Mutating a nanobody against an Umezawaea ribosomal protein

Our target is a sigma 54 modulation/S30EA-like ribosomal protein from Umezawaea, or possibly one domain of it. The site is a largely helical surface, bordered by a strand and a loop near the N terminus.

Here is the target: MRHAGQNVIENVQVSLTSKVPGNARDYAVAKIAPLARYAPGSVDLAAVRLTTTAGRRARPLVVAHARLTVNGAGLNAEVTASTYTEAIDQLHDRMRDLLLKSHD

And here is our starting binder, a nanobody: EVQLVESGGGLVQAGGSLRLSCAASGSISNVDALGWYRQAPGKQRVVVASILSGDIPLYSNSVKGRFTISRDNAKNTVYLQMNSLKPEDTAVYYCWLITRSRGFYWGQGTQVTVSS

In silico complex, binder last:
């Protein structure tokens, strides 16, 4: 008996600036796609943007922004962290929380 | 550091089946997530199947009901059973994992080609 699992977001589109390492795209896809399990409906698109900005102590920071389209409505979150993995993980957690609140 | 090696790809006719394997050099029992990407020619990698720690497997809508992800923690191996293959499943398939310390690893990929 084969059981279907929950959907992932198949349409995850990631844009990076040239200063963000290229493997950040694959990390973002891996972490964002499973957010569908928290959504009250289908997620048609997840648009993720990764950029850098000036940080404290002269270290660049990563800014991660996501927009998820759920049943035609948009959910947005933005986070800033010292590395792309941290930024994407925080973005995932922030978006999960928004999706869970949308269930009520 | 974890190394991943995919195998089991090949050429198969539409409607056929393949089982992909992904051997990990270290324990997979305590990871944050693991799964499979695929990358078709000219397209970016997309998640096909994923298991989050302790969770039910997740699938893209295009493969749901046809593909099954599983793992054998004793063998440090992840599997993708692919049934009812279609030409649009033609891609390089990569397994990946993310450790709880945010280590992110993937293999070199294995080619799957589905002919009509």
């Amino acid at each position: 008996m084969r059981h279907a699992g929950q959907n992932v977001i198949e349409n995850v589109q990631v844009s990076l600036t040239s200063k963000v390492p290229g493997n950040a795209r694959d990390y973002a896809v891996a972490k964002i796609a499973p957010l569908a399990r928290y959504a009250p409906g289908s997620v048609d698109l997840a648009a993720v943007r990764l950029t850098t900005t000036a940080g404290r102590r002269a270290r660049p920071l990563v800014v991660a922004h996501a927009r998820l389209t759920v049943n035609g409505a948009g959910l947005n979150a933005e986070v800033t962290a010292s590395t792309y993995t941290e930024a994407i993980d925080q973005l995932h957690d922030r978006m999960r929380d928004l999706l869970l609140k949308s269930h009520d | 550091e974890v190394q991943l090696v995919e195998s089991g790809g090949g050429l198969v006719q539409a409607g056929g089946s393949l089982r992909l394997s992904c051997a990990a050099s270290g324990s997979i029992s305590n990871v944050d997530a693991l799964g499979w990407y695929r990358q078709a020619p000219g397209k970016q990698r997309v998640v096909v199947a994923s298991i989050l720690s302790g969770d039910i497997p997740l699938y893209s809508n295009s493969v749901k009901g046809r593909f099954t992800i599983s793992r054998d923690n004793a063998k440090n191996t992840v599997y993708l059973q692919m049934n009812s293959l279609k030409p649009e499943d033609t891609a390089v398939y990569y397994c990946w994992l993310i450790t709880r310390s945010r280590g992110f690893y993937w293999g070199q990929g294995t080619q799957v080609t589905v002919s009509s």

We number each chain sequentially, without an antibody scheme. Nothing here is measured: the structures are predicted, and the outcomes come from scoring their interfaces. Each trial mutates the best binder so far, which we call the parent.

1. We begin with R102K in CDR3, where the arginine lies against target T85 and E86 and forms a salt bridge with D89. Predicted affinity is essentially unchanged, so we keep the parent. Lysine preserves that bridge but sits near the target's positive K31, which loses its own bridge to binder D32. Either cation seems able to serve target D89.

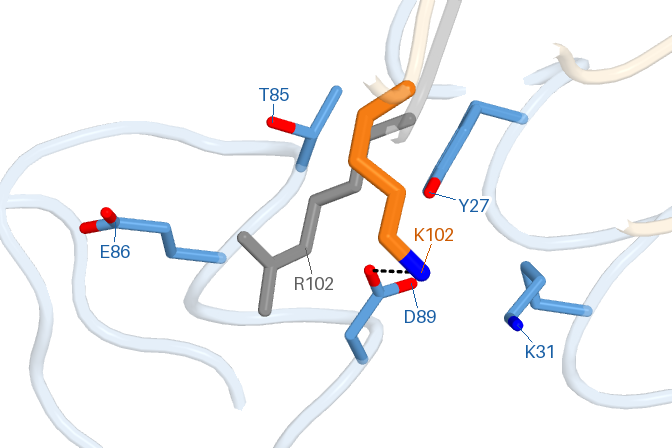
R102K beside target K31, T85, E86 and D89, with the old side chain gray, the new one orange and target residues blue. These views use one predicted model apiece and draw its polar contacts as dashes; the text follows the consensus of the predictions, so the two can differ.

2. Next comes P57I+L58G in CDR2. The proline shares a backbone hydrogen bond with target Q6, while the leucine touches target Q6, V8, P34 and R37. This is a predicted gain, and it becomes the parent. Isoleucine keeps the bond and reaches target H3, whereas glycine only grazes the target. The added contact may help, but this trial cannot separate the mutations.

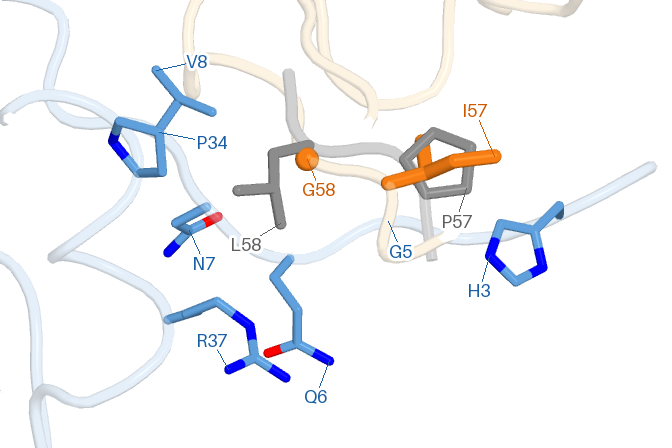
P57I+L58G with target H3, Q6, V8, P34 and R37.

3. D32F+L52V changes the CDR1 aspartate paired with target K31 and the CDR2 leucine resting on target P34. Predicted affinity is far lower. The binder cannot be placed reliably, so we have no new contacts to read. Losing the charge pair or shortening the leucine could be responsible.

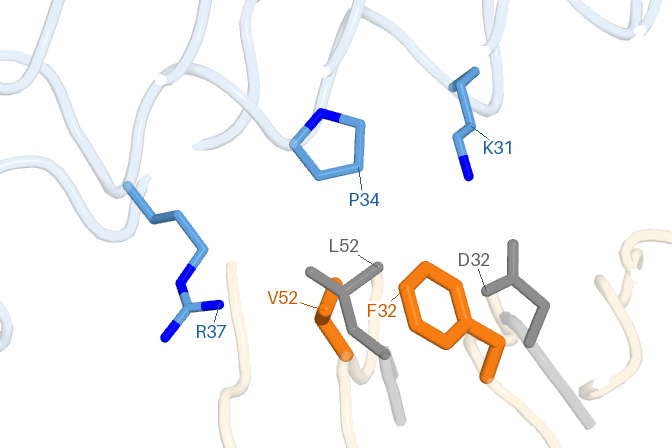
D32F+L52V near target K31, P34 and R37.

4. Now consider I56L+G58F+F104G. Binder I56 touches target R37, G58 skims the target's N-terminal loop, and F104 in CDR3 covers target D26 and Y27. The variant is far inferior by the score, and its placement is uncertain. Removing the ring at 104 could leave a gap, though the other mutations may share the blame.

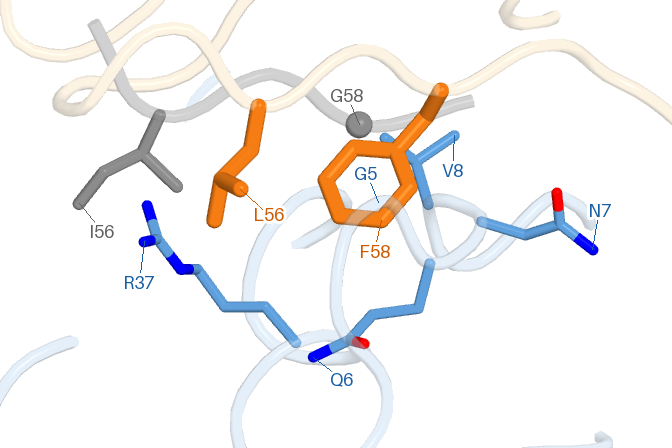
I56L+G58F with target G5, Q6, V8 and R37.

5. F104I alone replaces the ring over target D26 and Y27 with a branched aliphatic chain. We get a large predicted loss, with no dependable model of the complex. Hydrophobic character alone is apparently insufficient here; a broad, flat ring may cover this helix better.

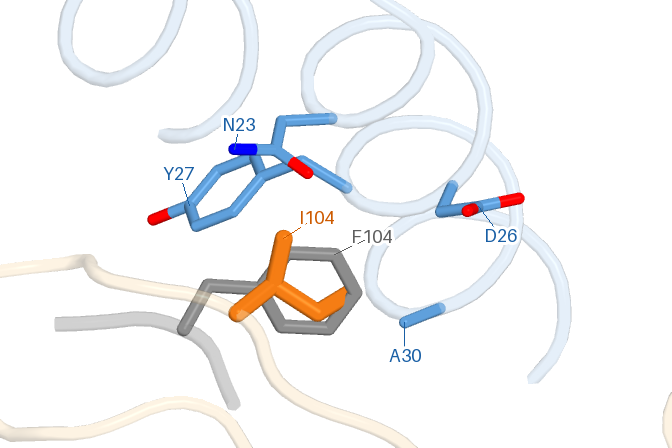
F104I beside target N23, D26, Y27 and A30.

6. D32Y+L52Y+I57L alters the binder's partners for target K31, for P34, and for H3 and Q6, respectively. Predicted affinity is much lower. Binder Y52 reaches target P34 and R37, but Y32 merely brushes target K31 and H92, and L57 gives up the backbone bond. Extra packing probably cannot repay the missing polar interactions.

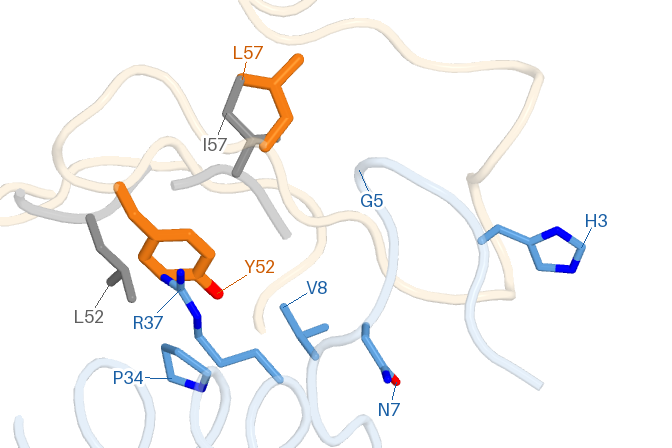
L52Y+I57L with target H3, G5, P34 and R37.

7. With I98T we turn to a CDR3 residue nestled against target Y27 and K31. The predicted loss is large, and the binding geometry becomes uncertain. Threonine is smaller and more polar, so it likely fits poorly against an aromatic ring and the hydrocarbon stem of a lysine.

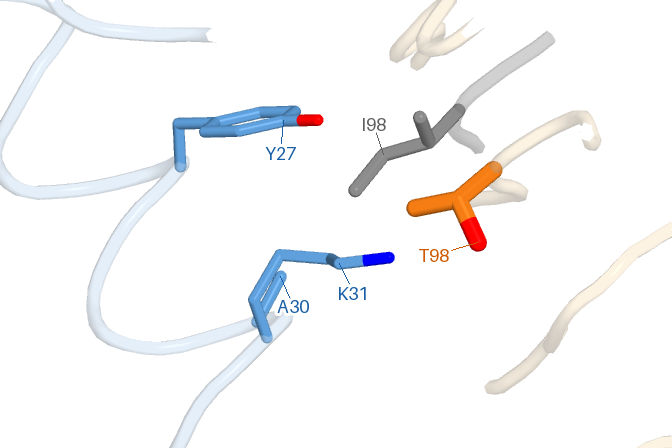
I98T next to target Y27, A30 and K31.

8. D32L+G58A replaces the acid paired with target K31 and adds a methyl group where glycine grazes target G5, Q6 and V8. By the score, this is far inferior. No trustworthy arrangement emerges. The missing charge is again a suspect, but we have not seen it changed alone.

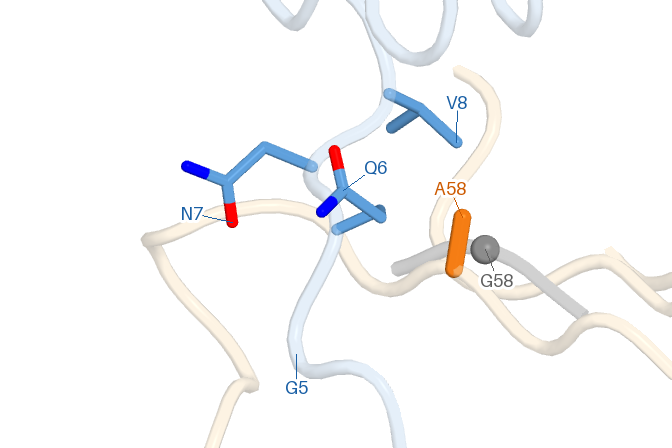
G58A alongside target G5, Q6, N7 and V8.

9. G58L puts leucine back where glycine makes only glancing contact with that target loop. Predicted affinity is higher, and we have a new parent. Leucine meets target Q6, V8 and P34, plausibly filling space between loop and helix, while binder I57 and K64 gain hydrogen bonds to the backbone of target G5. Only P57I now differs from the start, so trial 2 apparently succeeded despite its glycine.

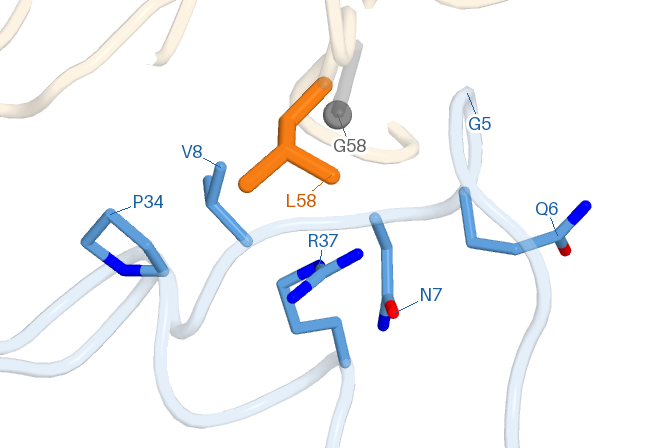
G58L among target Q6, V8, P34 and R37.

10. L52V+I98F+F104W shrinks the side chain on target P34 and enlarges those touching target D26, Y27 and K31. The result is a large predicted loss, without a reliable binding position. Bigger rings may crowd each other around target Y27, although we cannot single out a mutation.

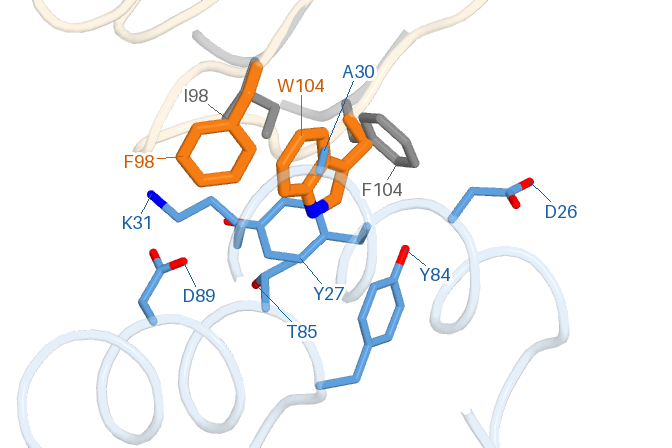
I98F+F104W laid onto the parent's pose, with target D26, Y27, A30 and K31.

11. We return to F104I, replacing the ring on target D26 and Y27, now with binder L58 present. The variant is inferior by the score. Isoleucine still touches both residues, but binder Y37 loses contact with target A30, amid other shifts. The penalty is milder than in trial 5, perhaps because L58 steadies the complex.

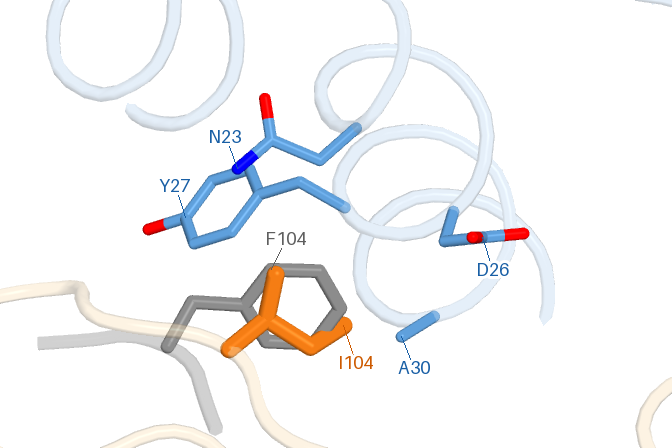
F104I with target N23, D26, Y27 and A30.

12. I56V+F104A trims the side chain on target R37 and the one on target D26 and Y27. Predicted affinity ends up far lower. Valine keeps its contact, but alanine reaches only target Y27. Binder D32 also loses its salt bridge, and binder Y37 its hydrogen bond to target D26. The ring may therefore support neighbouring interactions, though I56V could contribute.

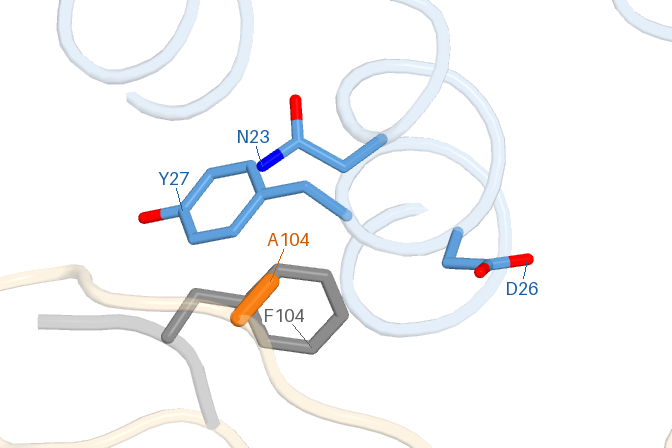
F104A near target N23, D26 and Y27.

13. In Y59Q+W96M+R102L, the original tyrosine bonds through its backbone to target Q6 and V8, the tryptophan touches target A30, and the arginine pairs with target D89. We see a large predicted loss, and the modelled complex is too uncertain to interpret. Losing either the charge or the aromatic bulk might explain it.

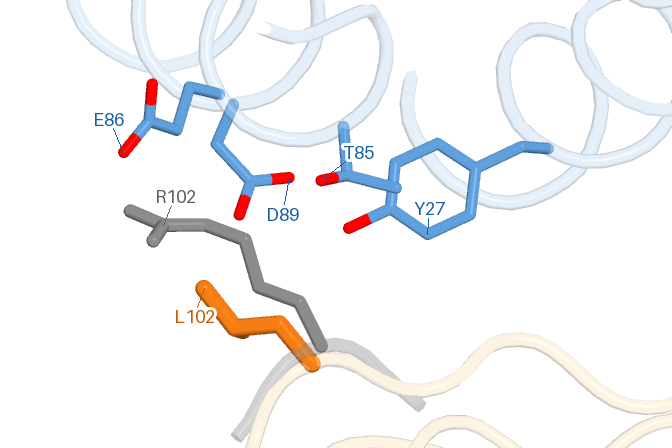
R102L laid onto the parent's pose, with target Y27, T85, E86 and D89.

14. A33S+R100P+R102K changes two binder positions without steady target contacts, plus the arginine on target T85, E86 and D89. This variant is superior by the score and becomes the parent. Lysine holds the D89 bridge despite nearby target K31, binder D32 keeps its bridge, and binder S62 gains a hydrogen bond to target E10. The new serine and proline make no lasting contact, so contacts do not readily explain the gain. Since R102K was neutral earlier, they may help by shaping the loops.

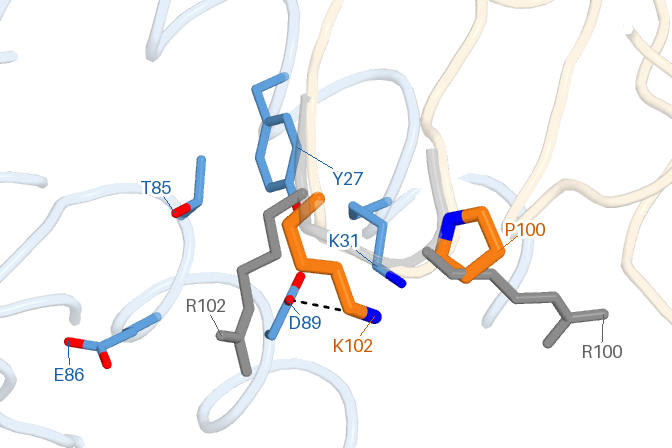
R100P+R102K with target Y27, K31, T85, E86 and D89.

15. I98F alone puts a ring where isoleucine meets target Y27 and K31. Predicted affinity is much lower, and no convincing placement is found. Together with I98T, this suggests a snug hydrophobic space in which size and shape both matter.

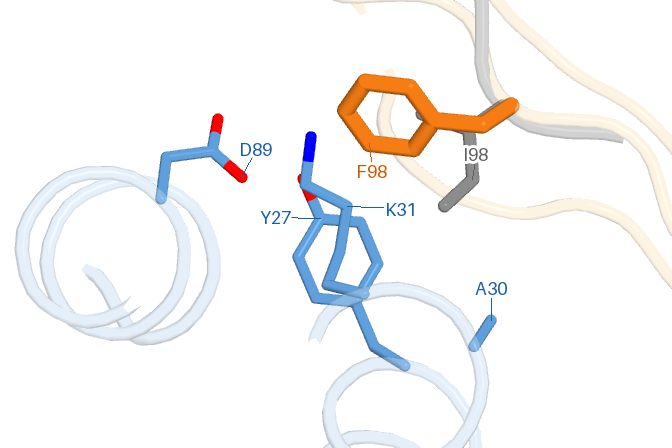
I98F laid onto the parent's pose, with target Y27, A30, K31 and D89.

16. D32A removes the carboxylate paired with target K31. The predicted loss is large. Alanine makes no steady contact, and binder S60 and S62 lose hydrogen bonds to target E10. This isolates the aspartate's importance, although the bridge vanished harmlessly in trial 1, so the residue may also help position CDR1 or balance nearby charge.

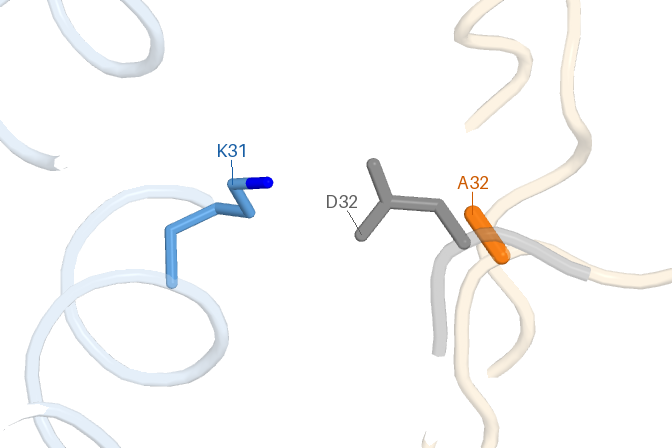
D32A beside target K31.

Our best design comes from trial 14. It carries A33S+P57I+R100P+R102K, has a confidently modelled interface, and is far superior to the start by the score.

Its sequence is: EVQLVESGGGLVQAGGSLRLSCAASGSISNVDSLGWYRQAPGKQRVVVASILSGDIILYSNSVKGRFTISRDNAKNTVYLQMNSLKPEDTAVYYCWLITPSKGFYWGQGTQVTVSS

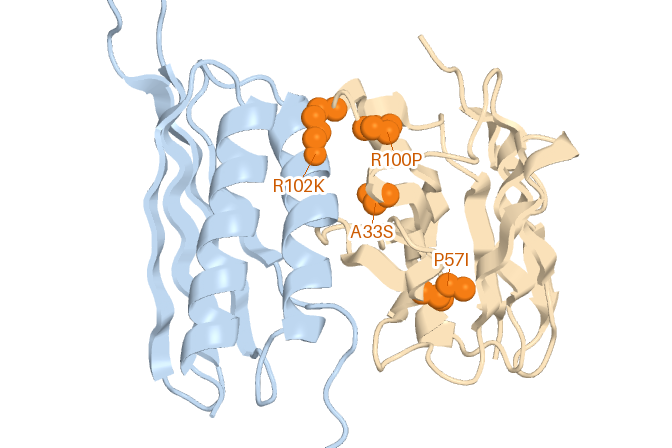
The whole final complex, with the target pale blue, the binder pale orange and side chains that differ from the start as orange spheres.

So what does this target want? Around target D26, Y27 and K31, the predictions favor a binder with aspartate at 32, a medium-sized hydrophobic isoleucine at 98 and a phenylalanine ring at 104. Along the target's N-terminal loop they favor isoleucine at binder 57, and leucine at 58 reaching target V8 and P34. At binder 102, either lysine or arginine can pair with target D89. Binder S33 and P100 have support only in combination with K102.

The binder's framework also lines the interface, with Y37, R45 and V47 against the helix and residues 60 to 62 at target E10, though these were never varied. The predictions argue against removing the acid at binder 32, putting a small polar or bulky aromatic residue at 98, stripping 58 to glycine, or shrinking the side chain at 104.